The target is a plant protein from Pentapetalae with a bifunctional inhibitor/lipid transfer protein/seed storage helical domain: MKTSYMVAYTLLVLLLAQEHVKVSAVTCSPAQLSSCVSAITSSTPPSKLCCSKIKEQKPCLCQYLKNPNLQKFINTPNARKVASTCGTPFPKC

The starting binder is a nanobody of 115 residues: QLQLVESGGGLVQAGGSMRLSCAASRNIGDYLMGWHRQAPGKQRELVAKILMVMAAYADSVKGRFTISRDNTKNTVYLQMNSLKVEDTAVYYCAARWLGERRTYWGQGTQVTVSS

Computed backbone of the complex, before any changes:
Amino acid sequence: MKTSYMVAYTLLVLLLAQEHVKVSAVTCSPAQLSSCVSAITSSTPPSKLCCSKIKEQKPCLCQYLKNPNLQKFINTPNARKVASTCGTPFPKC
Amino acid sequence: QLQLVESGGGLVQAGGSMRLSCAASRNIGDYLMGWHRQAPGKQRELVAKILMVMAAYADSVKGRFTISRDNTKNTVYLQMNSLKVEDTAVYYCAARWLGERRTYWGQGTQVTVSS
Repeated sequence: MKTSYMVAYTLLVLLLAQEHVKVSAVTCSPAQLSSCVSAITSSTPPSKLCCSKIKEQKPCLCQYLKNPNLQKFINTPNARKVASTCGTPFPKC
Repeated sequence: QLQLVESGGGLVQAGGSMRLSCAASRNIGDYLMGWHRQAPGKQRELVAKILMVMAAYADSVKGRFTISRDNTKNTVYLQMNSLKVEDTAVYYCAARWLGERRTYWGQGTQVTVSS
């Protein structure tokens, strides 16, 4: 069975025009960003693992930003700085 | 304002398990919740913290301890498995609202791991 995503189902329609051969499975869960908690909640620089997870979770960030309970923790100046430091600035949703 | 009460500590044999509970006097869904510990003669150290569903652990407890929360009961838990003598400490529950500087602390619960 090839990898499938809830988000990937929508993207599959777009990818029929793009010829992408492989898509990694991405589980959209805020728990996947646990390695970023120290950086988000303090002035601690993000770890390499935190940055890796932000890049992995990039397709999910708009879903998180639209969630009112997550927005108060993610849509903050410090969280935006963490994402920028990791080379994955927040998307425009 | 916010009161935290720890329970579940006691004496446990090395290799054993124990679950600590921290009951809060009000809703904790928006708080950064944590467990810290202070061993005799040492500074208080972070053990685990949780923000919503995002949990982080000190390297010394990773893989052995699990922090969780039940917001319907205003309670945070620390499941401690594979306990070692060096885990002996007073364990404190902590809560901080991200928009404030104040950290609320419980009074602590003693955990003693015997060999």

The site combines a helical surface (target Pro30, Ala31, Leu33, Ser34, Val37, Ser38, Ile40, Thr41, Lys72 and Phe73) with loop residues (target Asn67, Asn69 and Leu70). Numbering runs sequentially along each chain, and residues belong to the binder unless assigned to the target. All structures and binding effects here are model predictions, not experimental findings. Each mutant is made from, and compared with, the working design, meaning the best so far.

The first mutant, Gly29→His/Leu51→Tyr/Arg96→Asn, alters all three binding loops, CDR1 to CDR3. The starting design has no reliable placement on the target, so the old contacts are unknown. The predicted outcome is a less stable complex. The mutant cannot be placed reliably either, leaving the cause open.

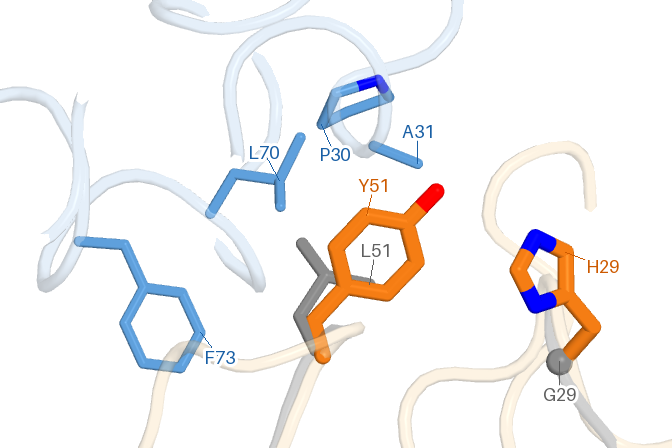
Leu51→Tyr and Gly29→His near target Pro30, Ala31, Leu70 and Phe73, with the old binder laid onto the new pose, old side chains gray, new ones orange and target residues blue. The close-ups each come from a single predicted structure, whose polar contacts are dashed; some don't hold up in repeat predictions, and the text doesn't count them.

Leu98→Val shortens a hydrophobic side chain in CDR3. It is predicted to make little difference to binding. The pose remains uncertain, and the swap is not kept.

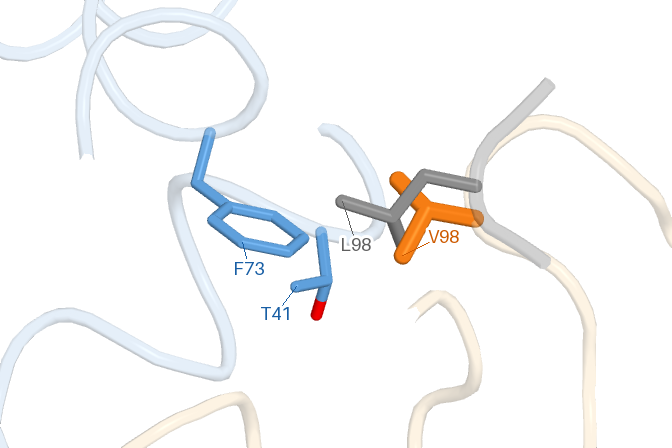
Leu98→Val with target Thr41 and Phe73.

Asp30→Met/Leu32→His/Lys49→Leu removes a charge from each of CDR1 and CDR2 and makes position 32 more polar. In short, the prediction is worse binding. No dependable pose emerges to explain it.

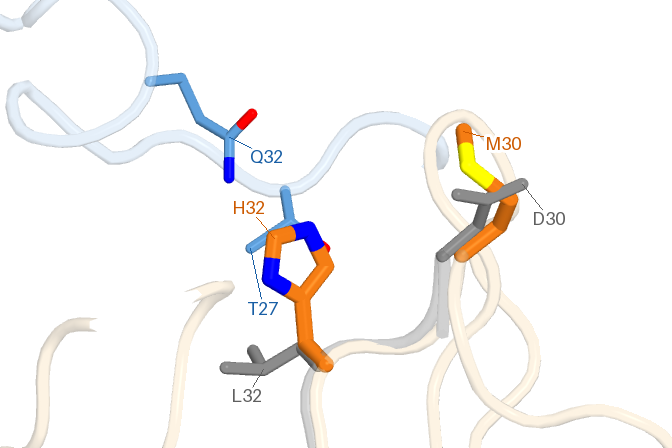
Leu32→His and Asp30→Met with target Thr27 and Gln32, the old binder laid onto the new pose.

When Gly29→Gln/Asp30→Ala/Leu98→Ile is applied to CDR1 and CDR3, predicted binding stays about the same. The placement is still unsettled, and the starting design stands.

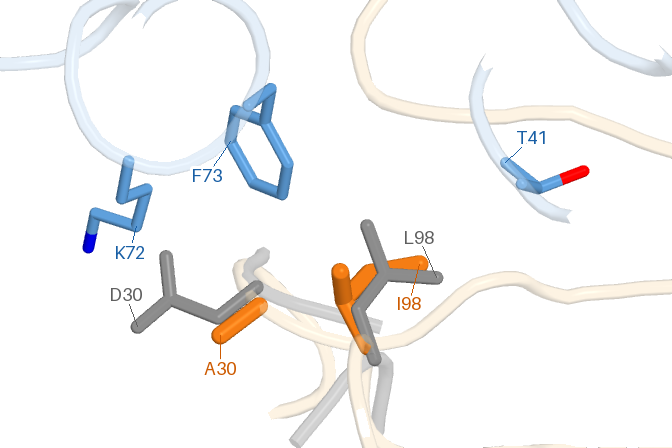
Leu98→Ile and Asp30→Ala with target Thr41, Lys72 and Phe73.

Leu51→Ile/Met54→Asp/Ala55→Leu reshapes a hydrophobic stretch of CDR2 and adds a charge. These swaps undermine the modelled interaction. Without a trustworthy pose, the cause is unclear.

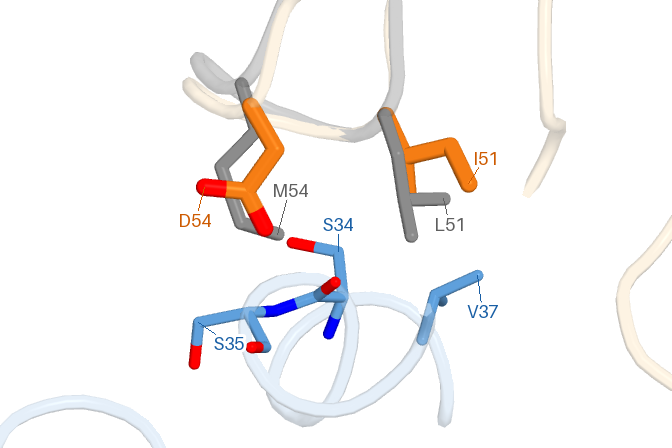
Met54→Asp and Leu51→Ile with target Ser34, Ser35 and Val37, the old binder laid onto the new pose.

Gly29→Ser/Met52→Phe/Leu98→Val changes one residue per loop, again with the old contacts unknown. Predicted affinity turns out far higher, and this mutant becomes the working design. A defined pose appears: Phe52 lies against target Pro30, Asn69, Leu70 and Phe73, while Val98 rests on target Phe73 and Ser29 grazes it. An aromatic ring plausibly suits this largely nonpolar patch better than flexible methionine. Leu98→Val was neutral alone, but the credit cannot be divided among the three swaps.

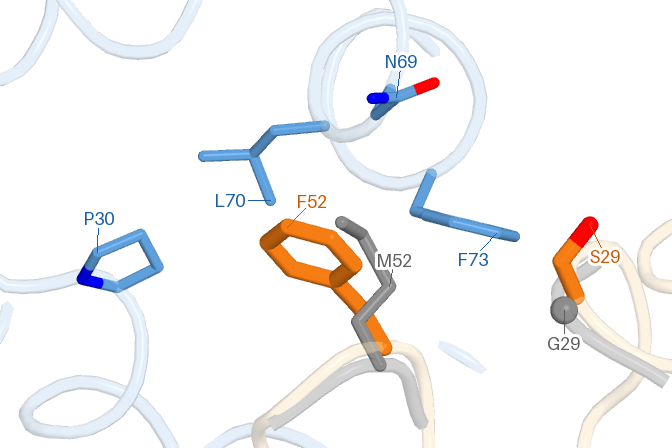
Met52→Phe and Gly29→Ser with target Pro30, Asn69, Leu70 and Phe73.

Lys49→Met replaces a CDR2 residue that lies against target Val37 and Ser38 and hydrogen-bonds to the latter. The computed outcome is a much less stable complex, with no reliable pose. Methionine offers a similar reach without the amino group, suggesting that this group matters.

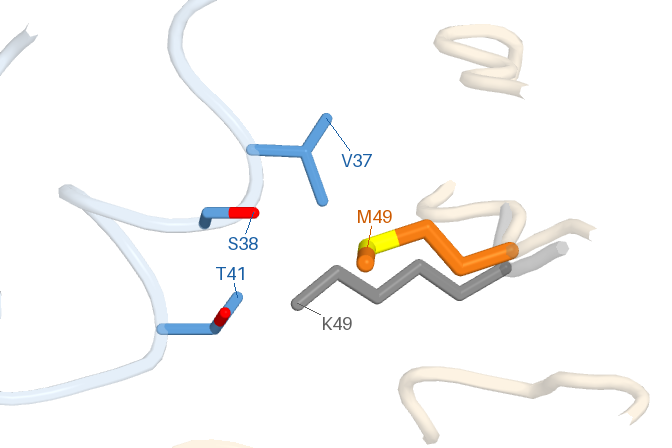
Lys49→Met with target Val37, Ser38 and Thr41.

Phe52→Asp/Arg102→Lys replaces the ring covering target Pro30, Asn69, Leu70 and Phe73, along with a CDR3 residue that has no lasting target contact. The pair is predicted to impair binding. Asp52 reaches only target Leu70 and Phe73, and Lys102 stays unengaged. A short carboxylate is probably a poor match for this patch.

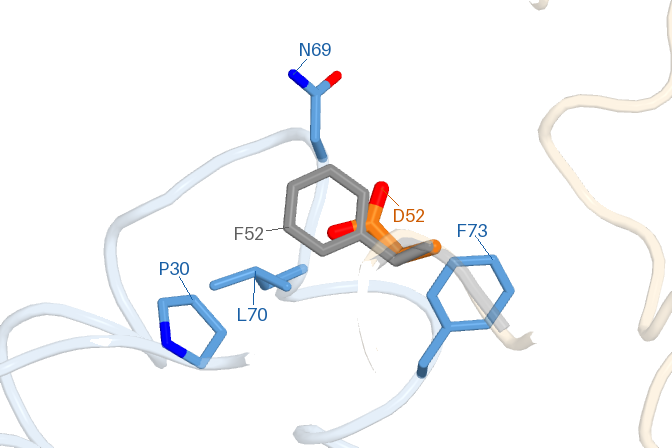
Phe52→Asp with target Pro30, Asn69, Leu70 and Phe73.

Ser29→Asn/Leu32→Asn/Phe52→Ile exchanges the same ring, the serine grazing target Phe73 and a CDR1 leucine resting on target Thr41. The short version is much worse predicted binding. The pose becomes uncertain, perhaps through lost nonpolar packing at positions 32 and 52, though no swap is isolated.

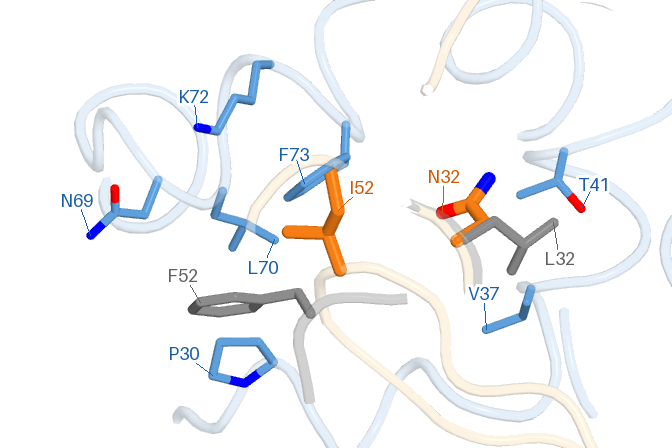
Phe52→Ile and Leu32→Asn with target Pro30, Thr41, Leu70, Phe73 and neighbours, the mutant laid onto the earlier pose.

Leu51→Asn/Ala55→Tyr/Ala56→Pro falls within CDR2. Leu51 contacts target Phe73, the Ala55 backbone hydrogen-bonds to target Ser34, and Ala56 brushes target Ser34 and Val37. With these swaps, binding is expected to weaken sharply, and the binder can no longer be placed with confidence. Polarity at 51, bulk at 55 and a constrained backbone at 56 could each contribute.

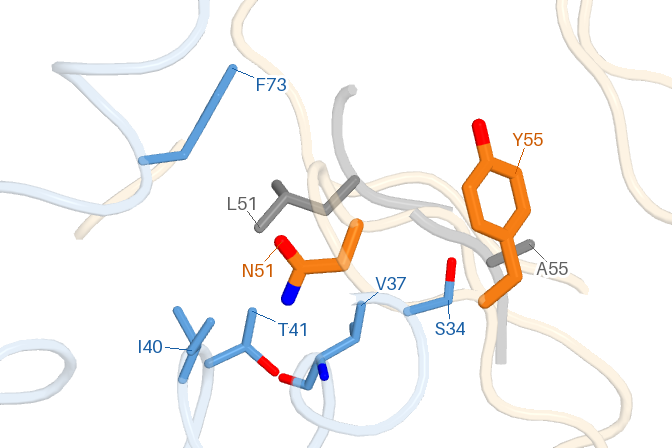
Leu51→Asn and Ala55→Tyr with target Ser34, Val37, Ile40, Thr41 and Phe73, the mutant laid onto the earlier pose.

Phe52→Asp/Arg102→Pro changes the ring on the nonpolar patch and the unengaged CDR3 arginine. The modelled interaction is severely undermined. Asp52 retains only target Phe73, and Pro102 makes no steady contact. The loss exceeds that of the mutant with Lys102, so proline may also disturb the shape of CDR3.

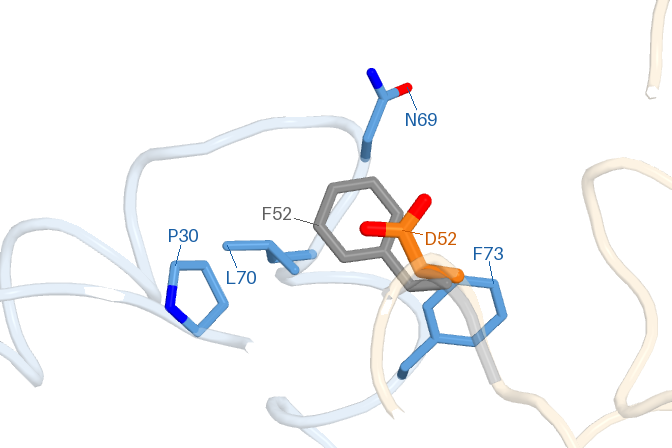
Phe52→Asp beside target Pro30, Asn69, Leu70 and Phe73.

Lys49→Arg/Met54→Gly exchanges the lysine bonded to target Ser38 and a CDR2 methionine lying across target Leu33, Ser34 and Val37. Computed affinity turns out far lower, and the pose is no longer well defined. Glycine leaves no side chain to cover the helix, and arginine's broader tip may not fit where lysine's does. Either or both could be responsible.

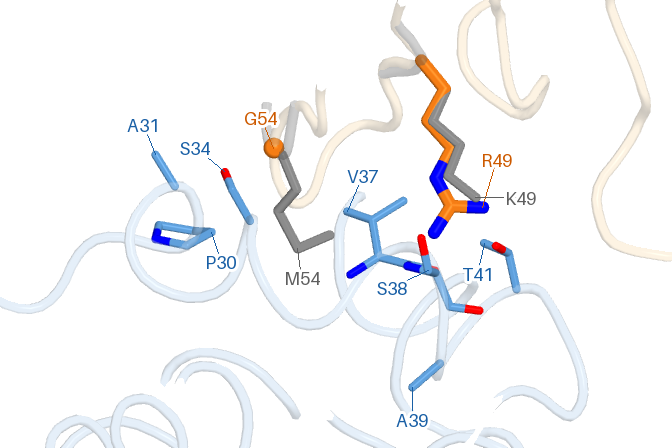
Met54→Gly and Lys49→Arg with target Ser34, Val37, Ser38 and neighbours, the mutant laid onto the earlier pose.

Phe52→Asp now comes alone, at the residue spanning target Pro30, Asn69, Leu70 and Phe73. The predicted outcome is a destabilized complex, and of those contacts only the one with target Phe73 survives. This swap is thus enough to cause a loss, probably because aspartate covers less surface and is costly to strip of water.

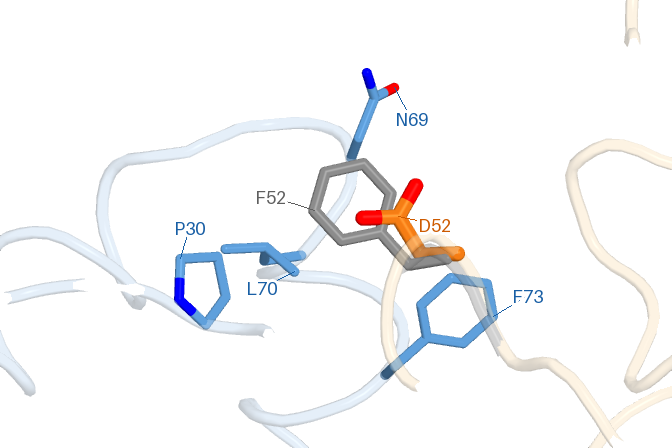
Phe52→Asp alone, with target Pro30, Asn69, Leu70 and Phe73.

Asp30→Thr replaces a CDR1 residue that lies against target Lys72 and forms a salt bridge with it. The swap is expected to impair binding. Thr30 only skims target Lys72 and Phe73, and Val98 loses its packing against target Phe73. A neutral hydroxyl presumably cannot stand in for the charge pair.

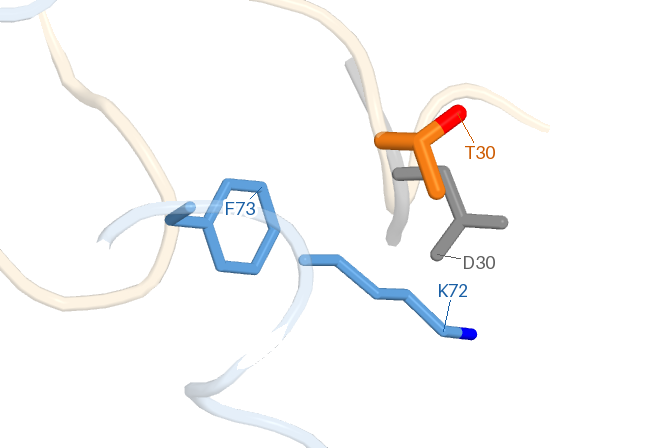
Asp30→Thr with target Lys72 and Phe73.

Ala56→Val enlarges the CDR2 residue that brushes target Ser34 and Val37. In short, the prediction is better binding, and this mutant becomes the working design. Val56 settles against target Val37, and Val98 gains contact with target Thr41, while Lys49 gives up its packing against target Val37 and Ser38. The two added methyl groups probably fill space beside the helix that alanine leaves open.

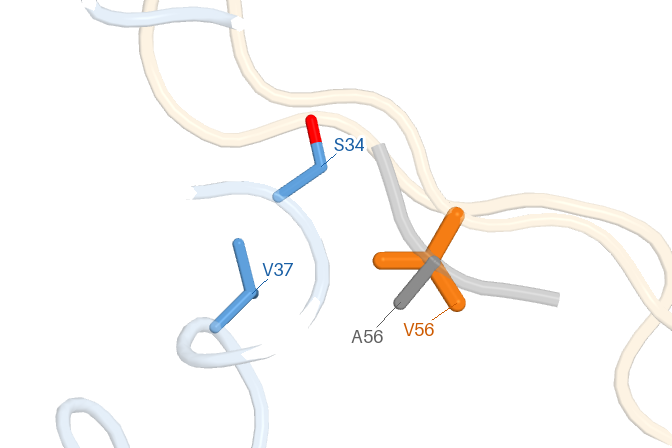
Ala56→Val with target Ser34 and Val37.

Trp97→Lys/Arg102→Lys alters two CDR3 residues, neither in steady contact with the target. When the pair is applied, modelled binding strengthens, and both swaps join the working design. Neither lysine engages the target consistently, and Val98 loses its contact with target Thr41, so the contacts do not explain the gain.

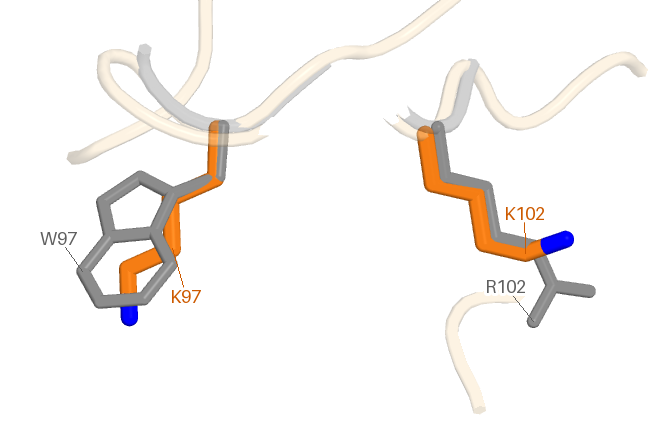
Trp97→Lys and Arg102→Lys, with no target residue near enough to be drawn.

Arg96→Glu reverses the charge of a CDR3 residue that hydrogen-bonds to the backbone of target Thr41. The swap undermines the computed interaction and is not kept. Glu96 merely grazes target Thr41, probably because glutamate is shorter and cannot donate a hydrogen bond to a backbone carbonyl.

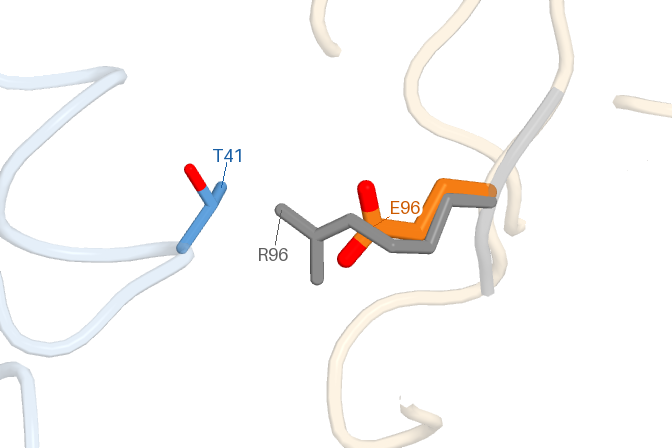
Arg96→Glu with target Thr41.

The best design overall carries Gly29→Ser/Met52→Phe/Ala56→Val/Trp97→Lys/Leu98→Val/Arg102→Lys and has this sequence: QLQLVESGGGLVQAGGSMRLSCAASRNISDYLMGWHRQAPGKQRELVAKILFVMAVYADSVKGRFTISRDNTKNTVYLQMNSLKVEDTAVYYCAARKVGERKTYWGQGTQVTVSS

It is predicted to bind far better than the starting design, although its modelled interface is only moderately certain.

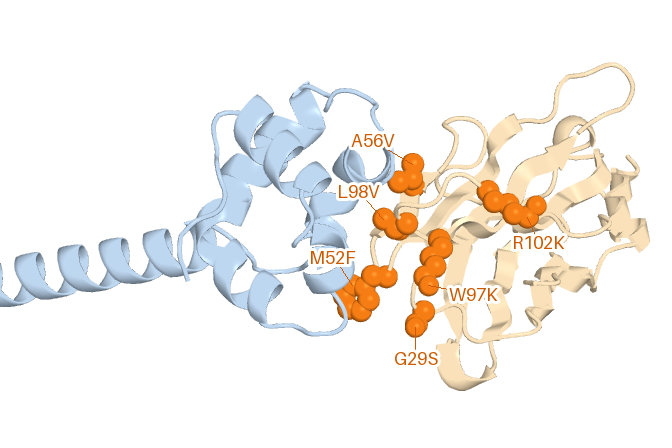
The whole final complex, with the target pale blue, the binder pale orange and the side chains that differ from the start as orange spheres.

Against this target, the predictions favor a largely hydrophobic CDR2 laid along the helical surface. Position 52 does best with an aromatic ring over target Pro30, Asn69, Leu70 and Phe73, and position 56 does better with valine than alanine against target Val37. Around them, Leu51 covers target Val37, Ile40, Thr41 and Phe73, Val53 meets target Pro30 and Ala31, and Met54 spans target Leu33, Ser34 and Val37. From the other loops, Leu32 rests on target Thr41 and Val98 on target Phe73. The case for these surrounding nonpolar residues rests mainly on modelled contacts and combined swaps.

The predictions also favor keeping the polar anchors: an acidic Asp30 for target Lys72, Lys49 for target Ser38, Arg96 for the backbone of target Thr41, and the Ala55 backbone for target Ser34. Lysines at 97 and 102 are favored as a pair, for no evident reason at the interface. Single swaps argue against aspartate at 52, methionine at 49, threonine at 30 and glutamate at 96. Combined swaps advise, less firmly, against polar residues at 32 or 51, glycine or aspartate at 54, bulk at 55, and proline at 56 or 102.